# Substitutions at the interface between an antibody Fv and a DUF1707 domain-containing protein

The starting design is an antibody Fv whose heavy chain (HC) and light chain (LC) sit across a largely helical surface of the target, a DUF1707 domain-containing protein.

Target: MNDDFENQTGPKGRARILERLDKMVTLGRVTETEAARLRAAADMDQFDDAVRSIRVRHAGARLDAAVEGGQMTQEEADAYLERLGKGEHPRSLRTHLSKLHPRSHT

Starting design: VH: EVQLLESGGGLVQPGGSLRLSCAASGFTISTYYVSWVRQAPGKGLEWVSAIERYLKVTYYADSVKGRFTISRDNSKNTLYLQMNSLRAEDTAVYYCAKDISYSDKGIFWGQGTLVTVSS VL: DIVMTQSPDSLAVSLGERATINCKSSQSLFSSDYGKNALAWYQQKPGQPPKLLIYWASKRASGVPDRFSGSGSGTDFTLTISSLQAEDVAVYYCQQYFDPPYTFGQGTKVEIK

Predicted starting complex, target first:
């Protein structure tokens, strides 16, 4: 899972995200409402909450595909998103799946 | 089975307050974007408020901003809408709705609870 | 806010005939993360809550008859009832869930001619 926000913490991370924000909106990585919330955040707590909301949305789409494809149960996907929503450091979806479901045999 | 059960509606005077509840069963409410949608008598559907999954990030329609507060109690698997400074134009059936998630199960609606704001 | 505009406002169709409802959004509803358009259709009968018919623009919800189909992409979407039944008399709404607030179309009333 490529995360546009990985390793983007603190005031320097905020500045880097804001600098790229117009491009992310143009590319469809961030919605207009999400961008407005990021720009309007009064402090780092509000900014971090806004970033976390976007991360949950991005991960949700990829986890939906993994559940539909049989690579992950709904319960495992829910647990992953719960940890991400609580602010745990996200891992790439491929790495996460490898830990939960070692490659199966046919 | 997924179910949403609204309660707390009733008759209230203008300027009054009500708290609506939406009890969820068959799913964990914190794992979904959940919302309140209302319908005034004889009118169309109006999105009112929502709360993001896993987070306390909230959204409000301009018509209710500053007067309504959405919240979620994960221990009770319940969504709330605190409505203050009620006006006649807030008269509507209020529905709780579960938004799109990782499953193809889609968006579900509760049965609704009627709020009547009248002097 | 994304504005959702339905047409027509009302539609009278003979039993067994095709009903077509259009919905246009003020901006694209295509989600690159899902590879799908974030558009839903609802049916609401008098005195009842809305019922989900179609999500992701074209996927039928569980228990929805095959005569209901959704199509379209980007900003232009269509709900089709291939052979109208008496129980299909209702108001139909489109809704976008691409960007909050998740706005609705104004509704289309479908009646028997």
């Amino acid at each position: 899972m490529n995360d546009d926000f990985e390793n983007q913490t603190g005031p320097k991370g905020r500045a880097r995200i804001l600098e790229r924000l117009d491009k992310m909106v143009t590319l469809g990585r961030v919605t207009e409402t999400e961008a407005a919330r990021l720009r309007a955040a009064a402090d780092m707590d509000q900014f971090d909450d806004a970033v976390r909301s976007i991360r949950v949305r991005h991960a949700g789409a990829r986890l939906d595909a993994a559940v539909e494809g049989g690579q992950m149960t709904q319960e495992e996907a829910d647990a992953y998103l719960e940890r991400l929503g609580k602010g745990e450091h996200p891992r790439s979806l491929r790495t996460h799946l490898s830990k939960l479901h070692p490659r199966s045999h046919t | 089975e997924v179910q949403l059960l609204e309660s707390g509606g009733g008759l209230v005077q203008p300027g009054g307050s009500l708290r609506l509840s939406c009890a969820a069963s068959g799913f964990t409410i914190s794992t979904y974007y959940v919302s309140w949608v209302r319908q005034a008598p004889g009118k169309g559907l109006e999105w009112v408020s929502a709360i993001e999954r896993y987070l306390k990030v909230t959204y409000y329609a301009d018509s209710v901003k500053g007067r309504f507060t959405i919240s979620r109690d994960n221990s009770k698997n319940t969504l709330y809408l605190q409505m203050n400074s009620l006006r006649a134009e807030d008269t509507a059936v209020y529905y709780c709705a579960k938004d799109i998630s990782y499953s193809d199960k889609g968006i579900f609606w509760g049965q609704g609870t009627l709020v009547t704001v009248s002097s | 806010d994304i504005v959702m505009t339905q047409s027509p406002d009302s539609l009278a169709v003979s039993l067994g005939e095709r009903a077509t409802i259009n919905c246009k959004s003020s901006q694209s509803l295509f989600s690159s993360d899902y590879g799908k358009n974030a558009l839903a259709w609802y049916q609401q009968k008098p005195g009842q809550p809305p019922k989900l018919l179609i999500y992701w623009a074209s996927k039928r919800a569980s228990g929805v008859p095959d005569r209901f189909s959704g199509s379209g992409s980007g900003t232009d979407f269509t709900l089709t009832i291939s052979s109208l039944q008496a129980e299909d008399v209702a108001v139909y709404y489109c809704q976008q869930y691409f960007d909050p607030p998740y706005t609705f179309g104004q509704g289309t009333k479908v009646e028997i001619k």

All structures, and all judgments of whether binding rises, falls or holds, are computed rather than measured. Numbering is sequential along each chain; binder residues carry HC or LC, and target residues have no prefix.

CDR-H2 lies against R37, R52, S53, V56 and the stretch from D78 to G85, while CDR-H3 touches D64. In CDR-L1, LC D33 forms salt bridges with R29 and R57, and LC Y34 hydrogen-bonds to D64. CDR-L3 meets T31 and T33.

## 1. HC Y59S

The HC Y59S variant is predicted to bind the target about as well as the starting design. The CDR-H2 tyrosine rests against T33 and R37, whereas serine only grazes R37. New packing of HC V57 against S53 and LC P100 against T33 may offset the missing ring. The substitution is not kept.

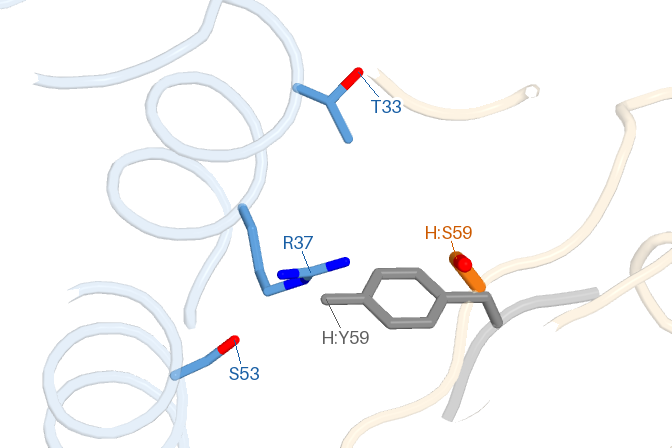
HC Y59S near T33, R37 and S53, with the old side chain in gray, the new one in orange and target residues in blue. In every panel, a dashed line is a polar contact in that particular model; the discussion ignores those that don't recur across predictions.

## 2. HC T58I/LC D99R

With HC T58I/LC D99R, the binder ends up with far worse predicted binding. Beforehand, the HC T58 backbone hydrogen-bonds to R37, and LC D99 in CDR-L3 hydrogen-bonds to T31 and T33, including the T33 backbone. The variant cannot be placed reliably. Arginine is probably a poor replacement for a compact hydrogen-bond acceptor, but its effect is not isolated, and both substitutions are dropped.

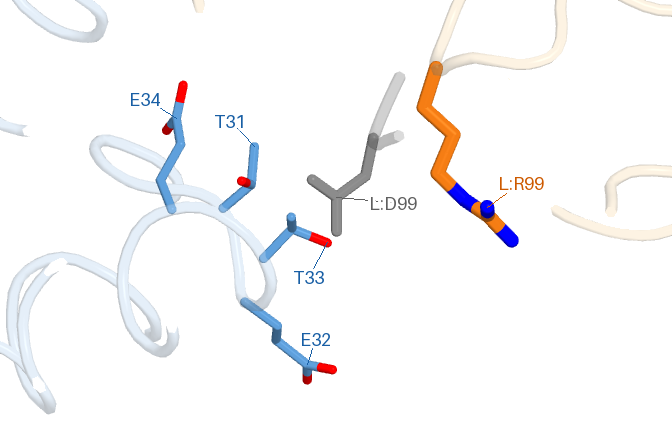
LC D99R beside target residues T31 through E34.

## 3. HC L55A

Once HC L55A is introduced, the modelled interaction persists at about the same strength. Leucine in CDR-H2 contacts R52, S53 and G85; alanine has no lasting partner, and HC E52 loses its hydrogen bond to S53. HC Y102 gains packing against E68, which may compensate. The leucine appears dispensable, but the starting design stays.

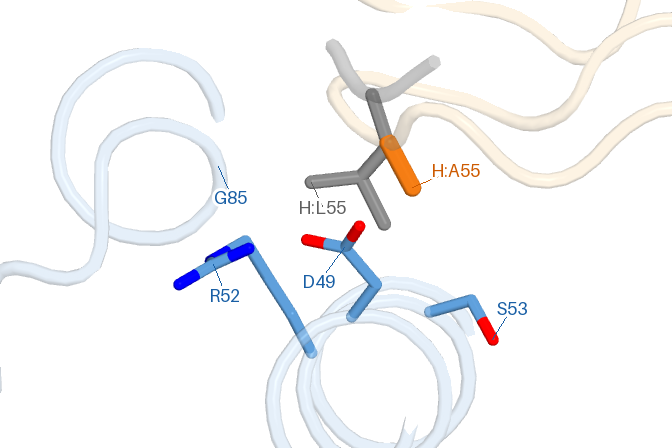
HC L55A with target residues D49, R52, S53 and G85.

## 4. HC Y59P

The predicted change in binding for HC Y59P is a decrease. No dependable pose shows what replaces the tyrosine's contacts with T33 and R37. Since serine is tolerated here, the likelier problem is proline's constrained backbone, next to the bond between HC T58 and R37. Tyrosine is retained.

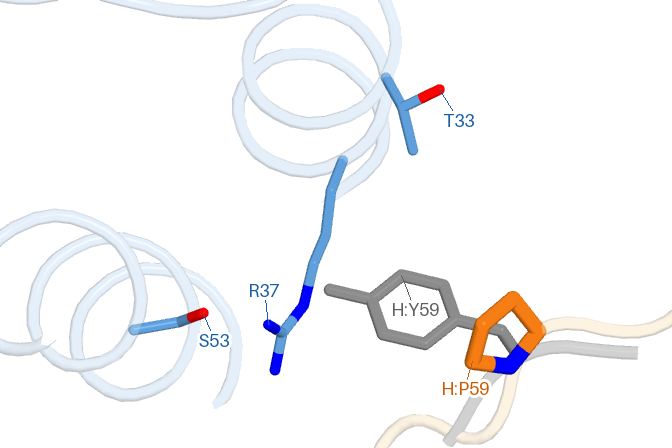
HC Y59P with target residues T33, R37 and S53.

## 5. HC R53Y

With HC R53Y, computed binding stays roughly level. Tyrosine lies against V56 as arginine does, suggesting that this CDR-H2 contact needs no positive charge. Elsewhere, LC K36 gains salt bridges to D64 and E68, while HC Y54 loses its hold on L81 and the D78 backbone. The substitution is not carried forward.

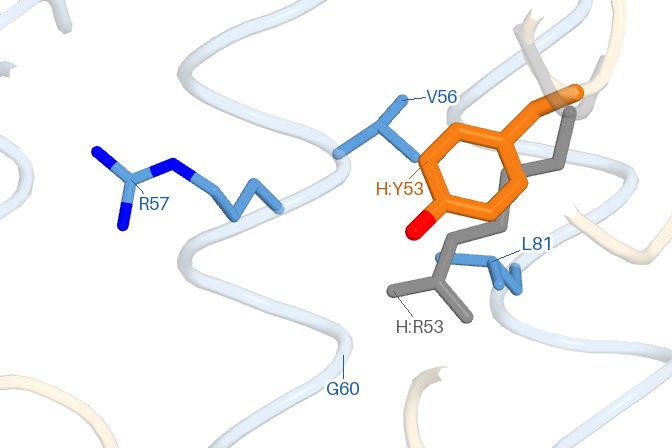
HC R53Y with target residues V56, R57, G60 and L81.

## 6. HC R53W/LC Y34I

The HC R53W/LC Y34I variant is expected to bind worse than the starting design. The original residues contact V56 and, from CDR-L1, A61 and D64; the new arrangement is uncertain. Isoleucine cannot supply tyrosine's hydrogen bond to D64, and tryptophan may be too bulky near V56. Either could be responsible, and neither is kept.

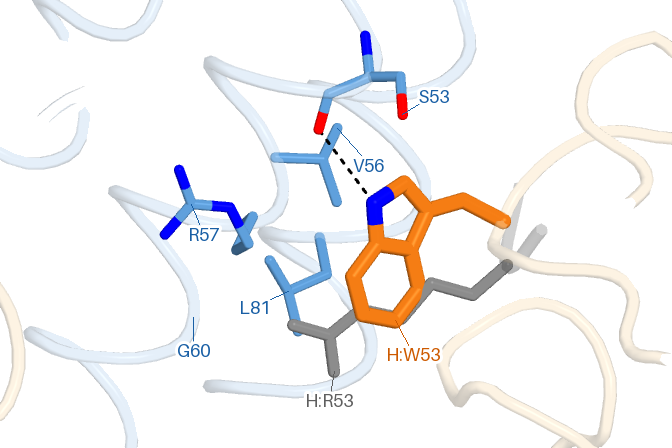
HC R53W with target residues S53, V56, R57, G60 and L81.

## 7. LC D99Y

As for LC D99Y, the binder ends up binding worse in the prediction, without a trustworthy pose. Here the aspartate is replaced alone, which suggests that its hydrogen bonds to T31 and T33 matter. A small carboxylate suits the hydroxyls and backbone amides near the start of a helix, where an aromatic ring probably fits poorly. Aspartate stays.

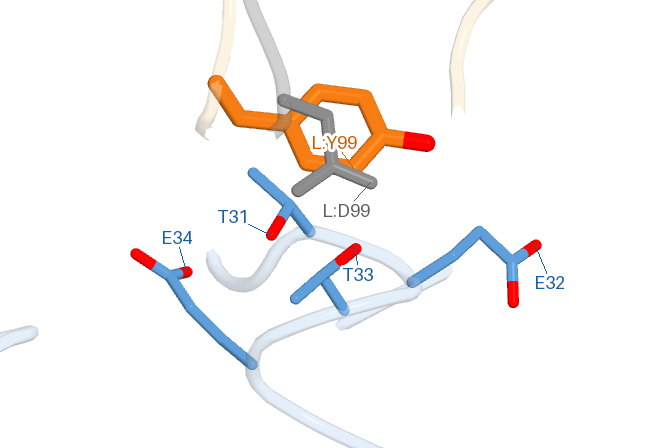
LC D99Y, with the variant laid onto the earlier design's pose, beside target residues T31 through E34.

## 8. LC D33E

Once LC D33E is introduced, the predicted interaction strengthens. Glutamate preserves the salt bridges to R29 and R57 and the packing against H58, and adds a hydrogen bond to H58. Its extra methylene plausibly gives the carboxylate better reach within this basic patch. LC K36 also gains a salt bridge to E68. This becomes the best design so far.

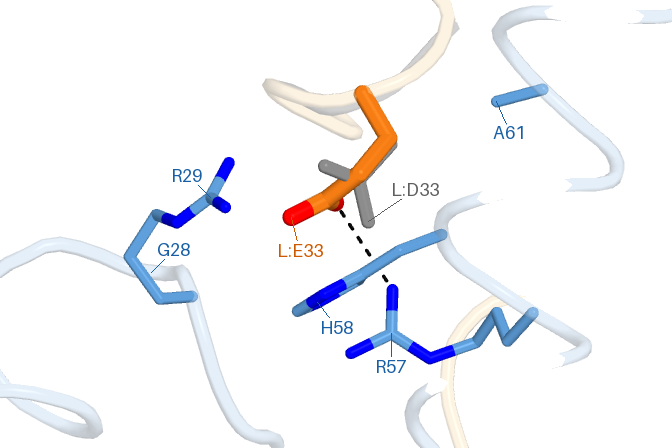
LC D33E with target residues R29, R57 and H58.

## 9. LC D99Y in the LC D33E background

For LC D99Y in this background, the computed change in binding is a large decrease. Tyrosine again removes the carboxylate that engages T31 and T33, and again the binder's placement is unresolved. The added CDR-L1 hydrogen bond apparently cannot make up for it, and the substitution is discarded.

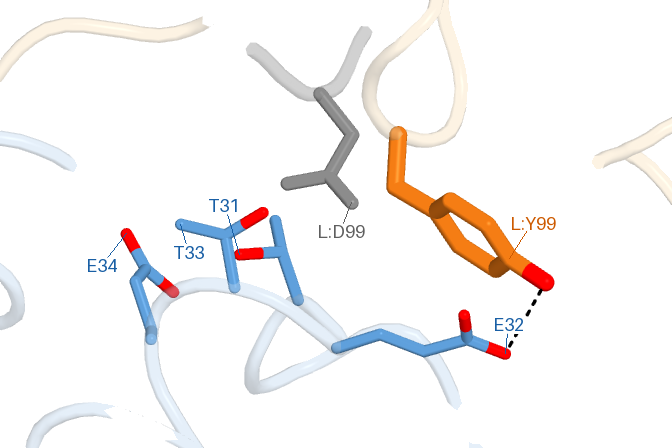
LC D99Y with target residues T31, E32, T33 and E34.

## 10. LC E33R/LC Y34F

With LC E33R/LC Y34F, predicted binding goes down sharply. No reliable pose emerges, so any explanation rests on the earlier contacts. Arginine puts a positive charge where glutamate pairs with R29 and R57, and phenylalanine lacks the hydroxyl that bonds to D64. Both changes could contribute, and the LC D33E design stands.

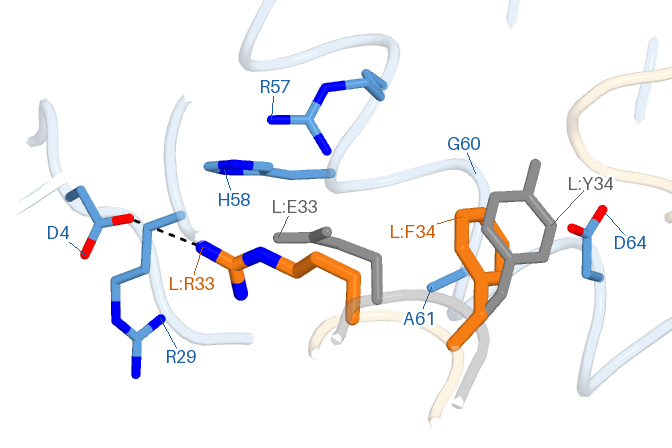
LC E33R/LC Y34F with target residues R29, R57, H58, A61 and D64.

## 11. HC L55P/HC S103E

The HC L55P/HC S103E variant is predicted to bind worse than the best design so far. Proline keeps S53 but exchanges R52 and G85 for D49. In CDR-H3, where serine has no stable contact, glutamate touches Q74 and bonds to D64 through its backbone.

HC Y54 gains K86 but loses L81 and the D78 backbone, HC V57 leaves D49, and HC Y102 gains G60 and L81. These mixed shifts give no clear cause, though loop strain or an acid near D64 and D78 could be unfavorable. Neither substitution is kept.

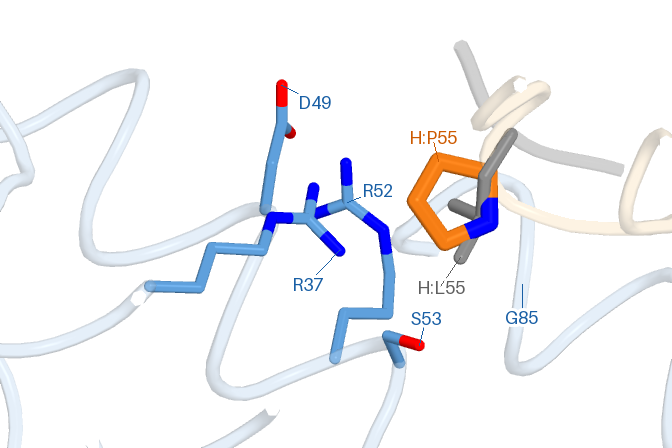
HC L55P with target residues R37, D49, R52, S53 and G85.

## 12. HC S103R/LC F98Y

With HC S103R/LC F98Y, the binder ends up with better modelled binding. Unlike serine, arginine lies along G60, D64 and L81 and forms salt bridges with D64 and D78. LC Y98 rests on T31 just as phenylalanine does. LC Y34 gains a bond to the A61 backbone, while HC Y54 and LC S32 lose theirs to the D78 and G28 backbones, and LC K36 parts from E68.

The contacts point toward arginine complementing an acidic patch, although the pair cannot be separated. Both substitutions are carried forward.

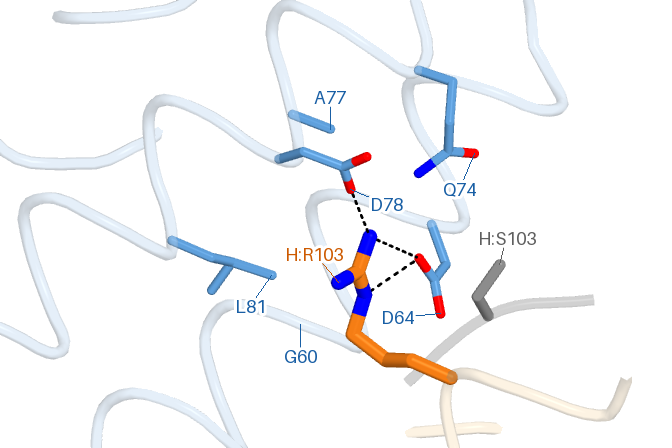
HC S103R with target residues G60, D64, D78 and L81.

## 13. HC L55V

Once HC L55V is introduced, the interaction is predicted to strengthen. Valine retains R52 and S53 and trades G85 for D49. Neighboring HC Y54 also leaves G85, gaining packing against V56 and a hydrogen bond to D78. Since alanine brings no gain in the earlier background, shortening alone seems insufficient; a compact branched group may maintain packing while letting the tyrosine settle. Valine is kept.

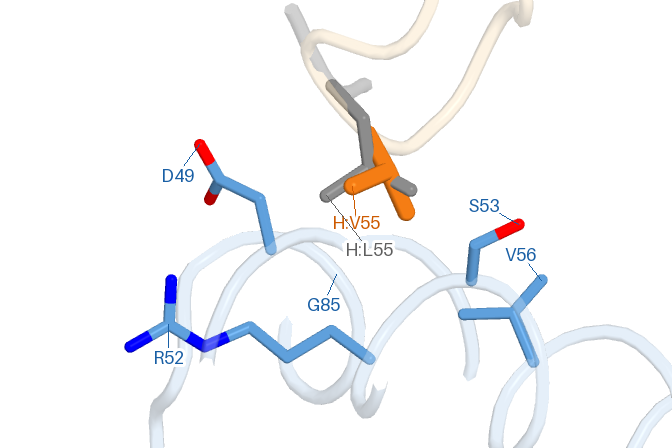
HC L55V with target residues D49, R52, S53, V56 and G85.

## 14. LC S32V/LC P100A

The expected change in binding for LC S32V/LC P100A is an increase. The CDR-L1 serine only brushes G28, whereas valine sits against both M1 and G28. In CDR-L3, alanine preserves proline's backbone hydrogen bond to T33, while elsewhere HC Y59 loses contact with R37. Added nonpolar packing or a less constrained loop could account for the gain, and both substitutions join the best design so far.

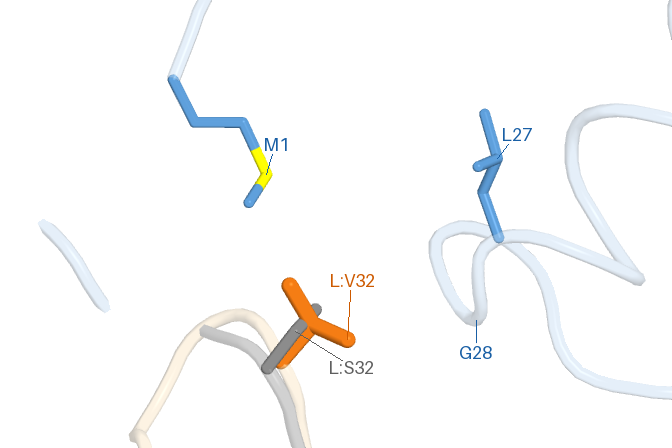
LC S32V with target residues M1, L27 and G28.

## 15. HC V55S/HC R103Q

With HC V55S/HC R103Q, computed binding goes down. Valine's packing against D49, R52, S53 and V56 shrinks to a faint touch on S53. Glutamine contacts D64, V67 and Q74 but cannot reproduce arginine's salt bridges to D64 and D78. HC R53 regains V56, and HC Y54 regains G85 and the D78 backbone, apparently without covering the combined loss. Neither substitution is kept.

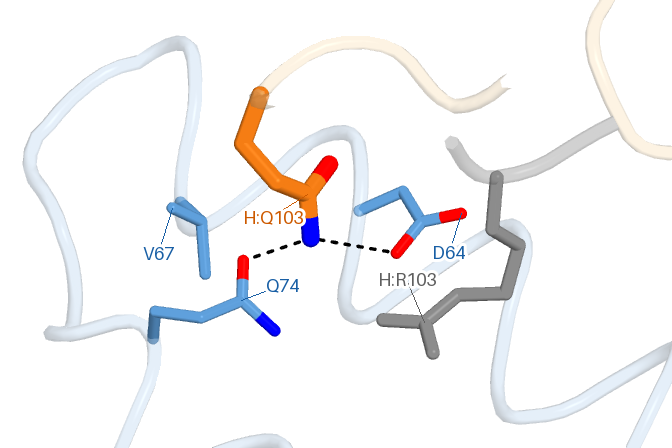
HC R103Q, with the old binder laid onto the new pose, beside target residues D64, V67 and Q74.

## The resulting design and what the predictions favor

The best design overall carries HC L55V/HC S103R and LC S32V/LC D33E/LC F98Y/LC P100A. It is predicted to bind far better than the starting design, and its interface is modelled with confidence.

Final design: VH: EVQLLESGGGLVQPGGSLRLSCAASGFTISTYYVSWVRQAPGKGLEWVSAIERYVKVTYYADSVKGRFTISRDNSKNTLYLQMNSLRAEDTAVYYCAKDISYRDKGIFWGQGTLVTVSS VL: DIVMTQSPDSLAVSLGERATINCKSSQSLFSVEYGKNALAWYQQKPGQPPKLLIYWASKRASGVPDRFSGSGSGTDFTLTISSLQAEDVAVYYCQQYYDAPYTFGQGTKVEIK

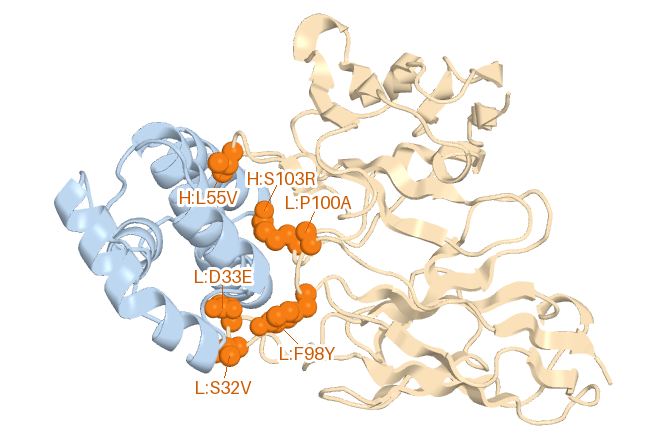
The whole final complex, with the target in pale blue, the binder in pale orange and side chains that differ from the start as orange spheres.

The predictions favor matching each patch of the target locally: glutamate at LC 33 for R57 and H58, aspartate at LC 99 for T31 and T33, and compact valine at HC 55 for the helix from D49 to V56. Paired substitutions lend less direct support to arginine at HC 103 for D64 and D78, valine at LC 32 for M1 and G28, and tyrosine at LC 34 for D64. Around these, HC Y54 and LC Y98 provide aromatic packing, HC E52 bonds to S53, and the backbones of HC T58 and LC A100 hold R37 and T33, respectively.

HC 53 tolerates tyrosine and HC 59 tolerates serine, without predicted gain. The predictions argue against proline at HC 59 and bulky replacements for LC D99. With less certainty, they also disfavor placing like charges against the basic and acidic patches, removing the LC Y34 hydroxyl, and putting proline or serine at HC 55.